Biochemist: A methionine stands out on one helix of this target, a Fis family transcriptional regulator from Bacteriovoracales. The target sequence is: MKVLLVENDLNFTTVLKMEFEFNNIELYTYSDPKNALTLDENIDHIILDQKLGEYNGIDFIPNFKKKWPLARLVVLTGHGSITSTVDAVKKGADDYLIKPISFPLLLATIKGNRADIQNVLENEEMSLERKEREHIEFVLGQCDGNISKAAKILGLHRQSLQRKLKKYTPK

The starting minibinder is: DVLSDALKYIPEVMEILKKDSNLSVEELEKFLKKAKKYLKALQDMDEDEKDYMTYRAIDVAEKIIVKVKVKLLEASQ

Predicted complex (target, then binder):
């Protein structure tokens, strides 16, 4: 899966690069939409910021859709309006999201899976238990499912980790 | 500033780990020590200075530390 990000905020771009890397997703990044249109790759998904310095990214939607007609295109904005949303959709955007946006919601939205989007929205409420679960799952994934190895990284006894995993398993 | 410094270092560590280099235990311990230093610096920022990007940088730094720890465990087998 190849993703194109057009975004001029360096900190946001850097964090997204890392988050996509952790998910084994190939990300191409540009700050300038004209430079992004020179990319010689097959792109499956496009993340396009509305504010790109002096440009409105929405004005470039037709160019991106012409170059990559099968790519899903999601617009990101710091300020949403009914007018901007309608304009983006008329020009061919597949979705429109308002910053700040979590990485799970962004990823679900670019993939276009309505069930995943709904699940992320229903579960976006943060808690200590949810943060602990997410960290344990990440560590276990880095250890290829090896519970003993993950327990070592987490500083837990294996049985303590197994009890936590059983607690977090949905019915 | 603290956020910008961390966001310069963390991707560099990721690129080194990605190149599948035969890093020594000593090199990996050096990366771990420095990554922990950046994580602590982010966590110790005044709460008024932390924004949404600061908390995402903390999360990314924590994940890099996990990746280095996994590599250390593999190198120590």
């Amino acid at each position: 899966m190849k993703v194109l990000l057009v975004e001029n905020d360096l900190n946001f771009t850097t964090v997204l690069k890392m988050e996509f890397e952790f998910n084994n997703i190939e990300l191409y990044t540009y700050s300038d939409p004209k430079n992004a249109l020179t990319l010689d790759e097959n792109i499956d998904h496009i993340i396009l910021d509305q504010k790109l310095g002096e440009y409105n990214g929405i004005d470039f939607i037709p160019n991106f859709k012409k170059k990559w007609p099968l790519a899903r295109l999601v617009v990101l904005t710091g300020h949403g309006s009914i007018t901007s949303t309608v304009d983006a959709v008329k020009k061919g955007a597949d979705d429109y999201l308002i910053k700040p946006i979590s990485f799970p919601l962004l990823l679900a939205t670019i993939k276009g899976n309505r069930a995943d989007i709904q699940n992320v929205l229903e579960n976006e409420e943060m808690s200590l238990e949810r943060k602990e679960r997410e960290h344990i799952e990440f560590v276990l994934g880095q250890c290829d499912g090896n519970i003993s190895k993950a327990a070592k990284i987490l500083g837990l006894h294996r049985q303590s980790l197994q009890r936590k995993l059983k607690k977090y398993t949905p019915k | 500033d603290v956020l910008s410094d961390a966001l310069k270092y963390i991707p560099e560590v990721m690129e080194i780990l990605k190149k599948d280099s035969n890093l020594s235990v000593e090199e990996l311990e050096k990366f771990l020590k420095k990554a922990k230093k950046y994580l602590k610096a982010l966590q110790d920022m005044d709460e008024d200075e932390k924004d949404y990007m600061t908390y995402r940088a903390i999360d990314v730094a924590e994940k890099i530390i996990v990746k280095v720890k996994v590599k250390l465990l593999e190198a120590s087998q």

How do they meet?

Structural biologist: That methionine, target M18, forms a nonpolar patch with V15 and F22, bordered by acidic E19 and E21. Binder helices 1 and 3 lie across it, and helix 3 continues to target F138, Q142 and I153. All structures and changes in binding here come from computation, not measurement.

Biochemist: What does V60I do in binder helix 3?

Structural biologist: It is predicted to improve binding. The valine rests on target M18 and F22; isoleucine keeps both and reaches V15. The extra carbon probably fills out the nonpolar patch. This becomes the baseline.

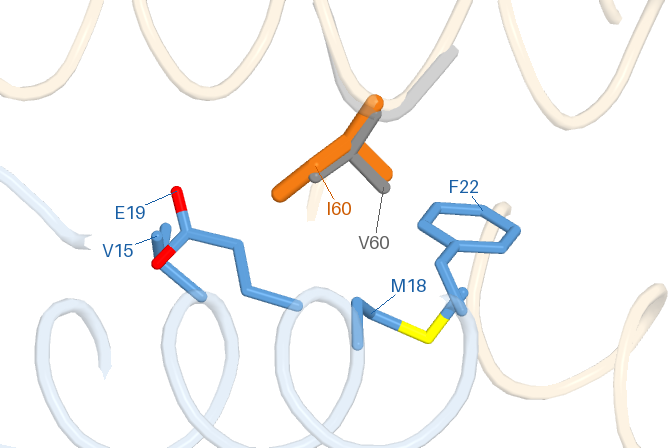
V60I beside target V15, M18, E19 and F22, with the old side chain gray, the new one orange and target residues blue. Only one of the repeated predictions is pictured each time, with dashes for its possible hydrogen bonds; the text counts only contacts that most of the models share.

Biochemist: And S4T, near the beginning of helix 1?

Structural biologist: Predicted binding is essentially unchanged. Both small hydroxyl side chains only graze target N11, so the added methyl seems to have little to do. The baseline keeps serine.

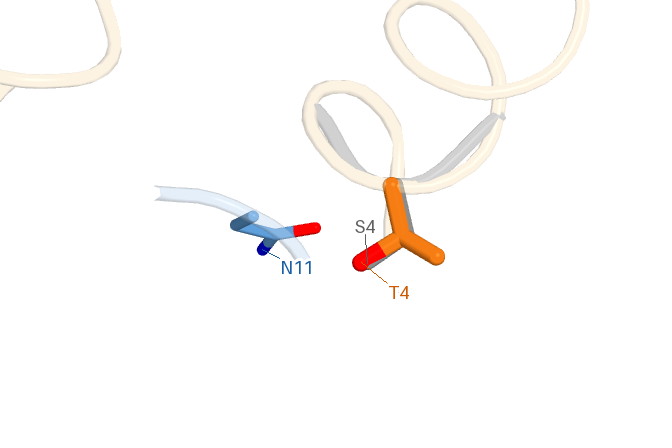
S4T beside target N11.

Biochemist: What about Y52D in helix 3?

Structural biologist: That design is predicted to bind better. Tyrosine lies against target P100 and I101 and hydrogen-bonds to the backbone of S102, whereas aspartate just brushes P100. The contacts don't explain the gain, but D52 joins the baseline.

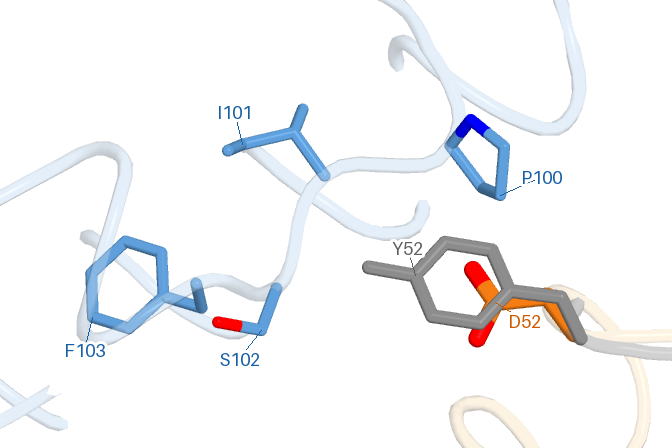
Y52D beside target P100, I101, S102 and F103.

Biochemist: How does L7H/K67Y fare, with a swap in each contacting helix?

Structural biologist: It is predicted to impair binding severely, and no reliable pose emerges. In the baseline, L7 nestles against target N11, T14 and V15, while K67 lies along F22 and hydrogen-bonds to Q142. Rings may fit those spaces poorly, though either swap could be responsible. Both are dropped.

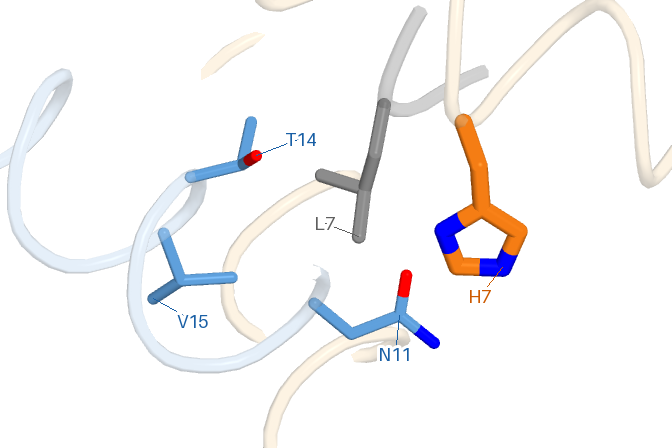
L7H near target N11, T14 and V15, with the variant overlaid on the earlier pose.

Biochemist: And L3I/L7R, both in helix 1?

Structural biologist: This pair is predicted to weaken binding greatly, leaving the binder's placement uncertain. L3 hardly meets target N11, so suspicion falls on L7: arginine, like histidine, puts polar atoms against target V15. Neither position 7 swap is tested alone, so that remains an inference. The baseline stands.

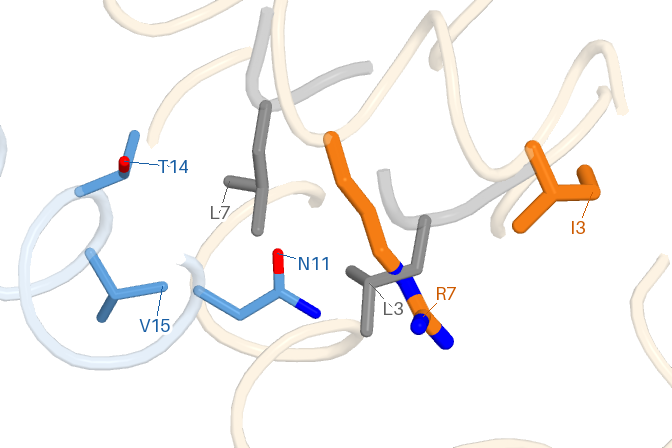
L3I/L7R near target N11, T14 and V15, with the variant overlaid on the earlier pose.

Biochemist: What does L3V do by itself?

Structural biologist: It makes no real difference to predicted binding. Valine loses the faint touch on target N11, which instead gains a hydrogen bond from binder S4 and contact with binder M53. Position 3 appears peripheral, and it stays leucine.

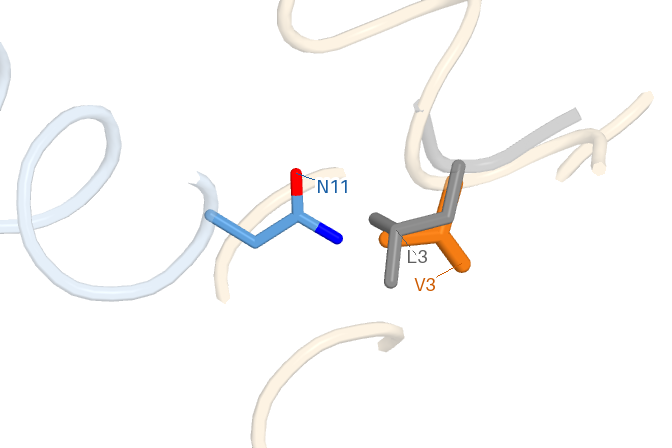
L3V beside target N11.

Biochemist: How about M14K, further along binder helix 1?

Structural biologist: The variant is predicted to bind far worse. Methionine covers target M18, E21 and F22, but lysine keeps only E21. The helix's contacts shift too: binder L7 leaves target N11 and V15, while binder I10 and L17 meet target K17 and E21. A charged tip seems a poor substitute for methionine's fit on the patch, even beside a glutamate. M14 stays.

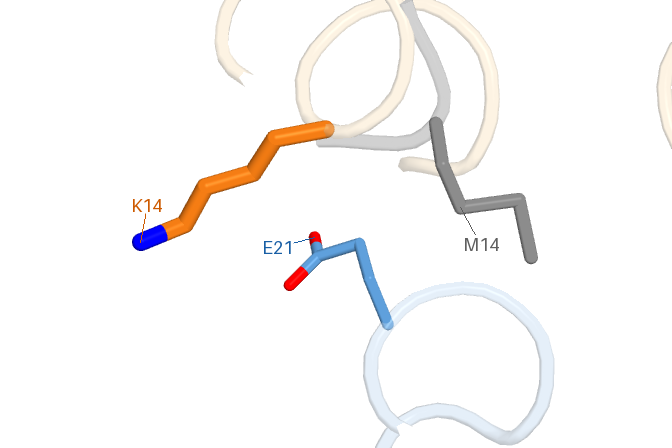
M14K beside target E21, with the old binder overlaid on the new pose.

Biochemist: And K18F, one turn along on the binder?

Structural biologist: It is predicted to weaken binding. Lysine forms a salt bridge with target E21; phenylalanine gives that up while touching E21 and F22. Binder I60 and K67 both lose target F22, and K67 loses its hydrogen bond to Q142. The ring may be displacing useful contacts, so the baseline keeps lysine.

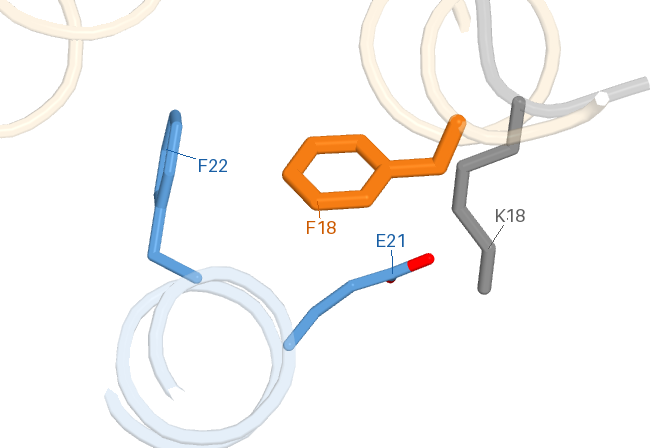
K18F beside target E21 and F22.

Biochemist: What happens with I10L/P11Y in helix 1?

Structural biologist: Together they are predicted to strengthen binding. L10 settles against target M18, which isoleucine only skims. Y11 keeps proline's contacts with target T14 and M18 and adds K17. Binder S4 gains a hydrogen bond to target N11, although binder L7 loses T14 and binder M14 loses F22. Fuller coverage around target M18 may help, as may removing proline from a helix, but the swaps' contributions cannot be separated. Both enter the baseline.

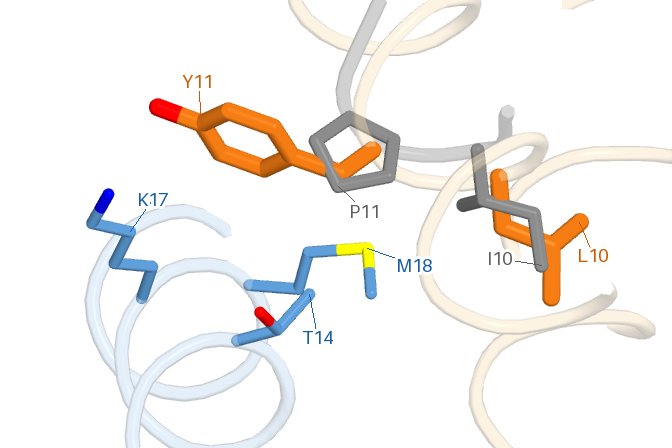
I10L/P11Y beside target T14, K17 and M18.

Biochemist: What if that position then takes L10R?

Structural biologist: The step is predicted to impair binding sharply, with no trustworthy pose. Leucine offers target M18 a compact nonpolar surface, while arginine brings a long chain with a charge that is costly to bury. That mismatch is the likely cause, and L10 is retained.

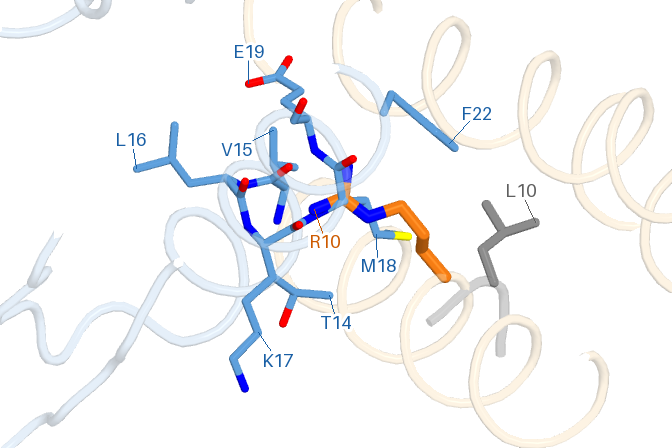
L10R near target V15, M18, E19 and F22, with the variant overlaid on the earlier pose.

Biochemist: And M14L/E49D, in helix 1 and a binder loop?

Structural biologist: That combination is predicted to bind much worse, and its pose is unresolved. Binder M14 lies on target M18 and E21, whereas E49 has no lasting target contact. Taken with the lysine result, this hints that methionine's flexible, unbranched shape matters as well as its nonpolar character. An effect of E49D cannot be excluded, and neither swap is kept.

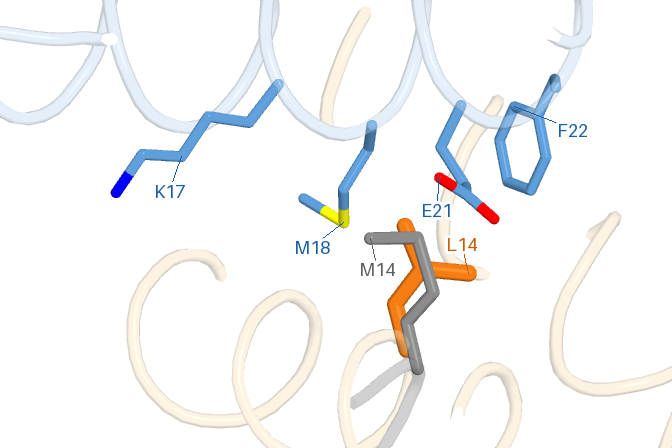
M14L near target K17, M18, E21 and F22, with the variant overlaid on the earlier pose.

Biochemist: How does R56H/K63R come out in helix 3?

Structural biologist: It is predicted to weaken binding drastically, without a dependable pose. R56 rests on target V15, forms a salt bridge with E19 and hydrogen-bonds to the backbone of I101. Shorter, mostly neutral histidine is unlikely to do all that. But K63 lies against target F22 and F138, where arginine's broader tip might also fit badly. The baseline holds.

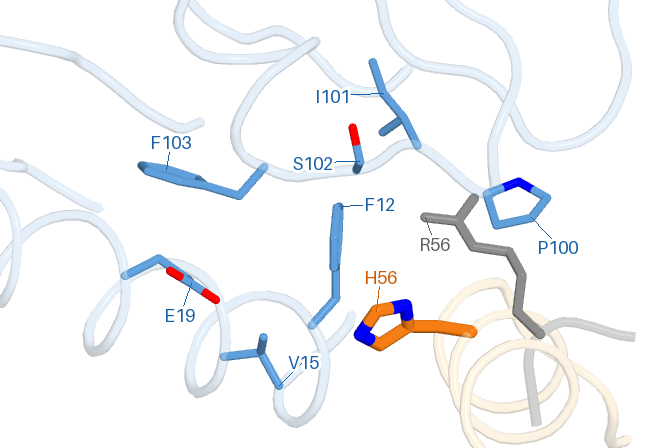
R56H near target V15, E19, P100 and I101.

Biochemist: What about M53L, in the same helix?

Structural biologist: Predicted binding stays about level. Leucine keeps methionine's contacts with target F12 and V15 and adds N11. This spot apparently accepts either nonpolar shape, and M53 carries forward.

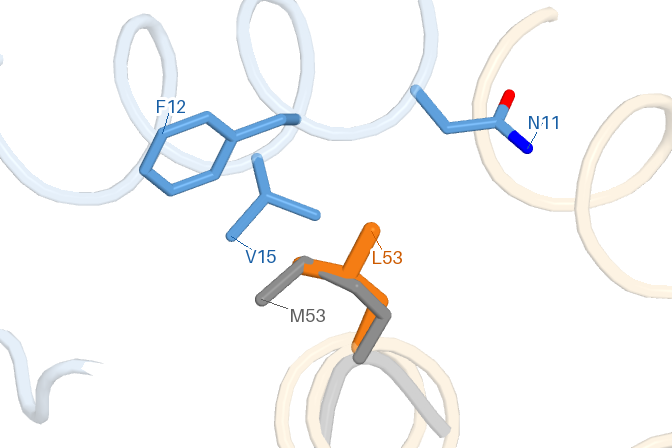
M53L beside target N11, F12 and V15.

Biochemist: And V70F, toward the far end of helix 3?

Structural biologist: It is predicted to impair binding heavily, and the binder cannot be placed with confidence. Valine sits against target Q142 and I153. Phenylalanine is also nonpolar but much larger, so crowding is the plausible explanation. Valine remains.

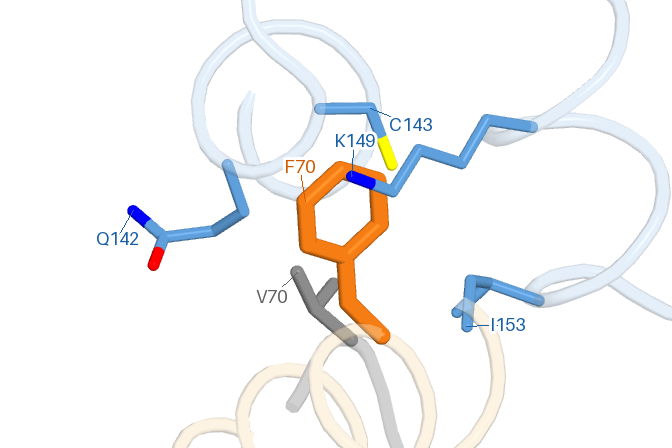
V70F near target Q142, C143, K149 and I153, with the variant overlaid on the earlier pose.

Biochemist: What does R56N/K63I do?

Structural biologist: This design is predicted to bind far worse, again with no credible pose. Asparagine lacks arginine's charge and reach for target E19 and I101, and branched isoleucine may not follow lysine's path along target F22 and F138. Both steps that alter R56 also alter K63, so which matters more is unsettled. Both residues stay.

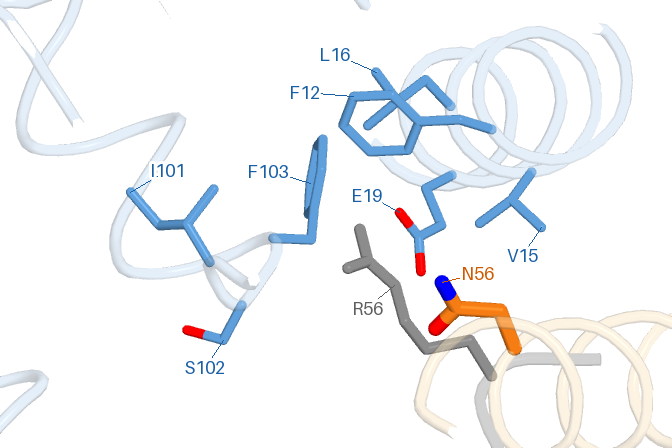
R56N near target V15, E19 and I101, with the variant overlaid on the earlier pose.

Biochemist: How about K8Q, back in helix 1?

Structural biologist: No appreciable change in binding is predicted. Neither lysine nor glutamine makes a sustained contact with the target, which probably explains why the charge matters so little. The baseline keeps K8.

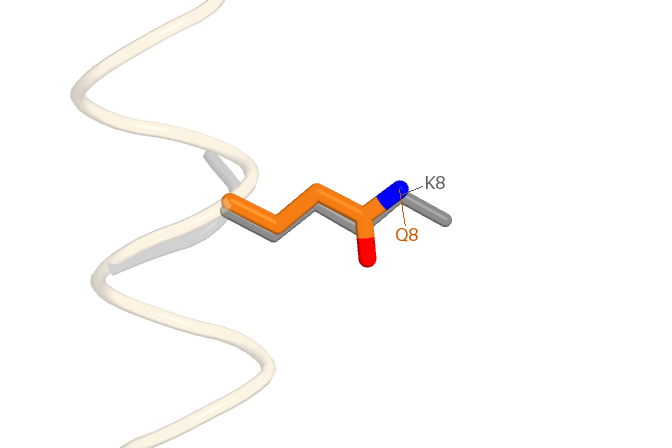
K8Q, with no target residue close enough to be drawn.

Biochemist: And E74D, near the binder's C-terminus?

Structural biologist: The swap is predicted to leave binding much as it is. Aspartate preserves glutamate's salt bridge to target K149, suggesting that either length of acid serves. E74 stays.

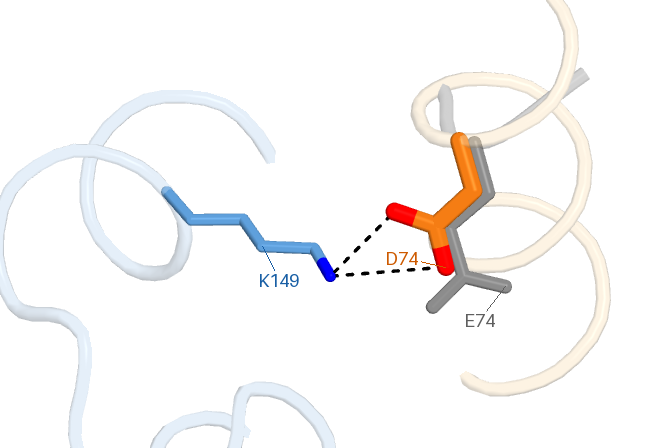
E74D beside target K149.

Biochemist: Which design comes out best overall?

Structural biologist: The one carrying I10L/P11Y/Y52D/V60I. It is predicted to bind far better than the starting design, and its modelled interface is confident. Its sequence is: DVLSDALKYLYEVMEILKKDSNLSVEELEKFLKKAKKYLKALQDMDEDEKDDMTYRAIDIAEKIIVKVKVKLLEASQ

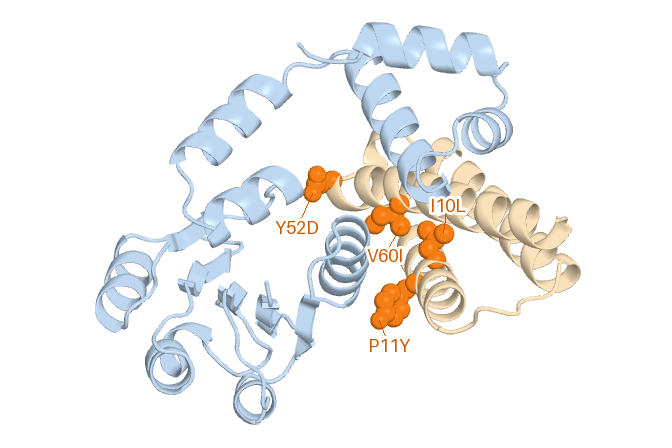
The whole final complex, with the target pale blue, the binder pale orange and side chains that differ from the start as orange spheres.

Biochemist: So what does this target want from a binder?

Structural biologist: The predictions favor close, largely nonpolar coverage of target V15, M18 and F22. On the binder, that means isoleucine at 60, methionine at 14, leucine at 7, and leucine at 10 paired with tyrosine at 11. Methionine or leucine serves at 53, and a small nonpolar residue at 70 suits target I153.

Around that core, they favor keeping long, positively charged side chains: binder K18 for target E21, R56 for E19 and the I101 backbone, and K63 and K67 along F22, although the evidence for R56, K63 and K67 comes only from paired swaps. Either acid at binder 74 pairs with target K149, and aspartate is preferred to tyrosine at 52 for reasons that remain unclear. Binder positions 3, 4 and 8 tolerate the modest swaps tried.

The predictions argue against positive charge at binder 10 or 14, probably against polar residues at 7, against a bulky ring at 70, and against trading the salt bridge at 18 for an aromatic contact.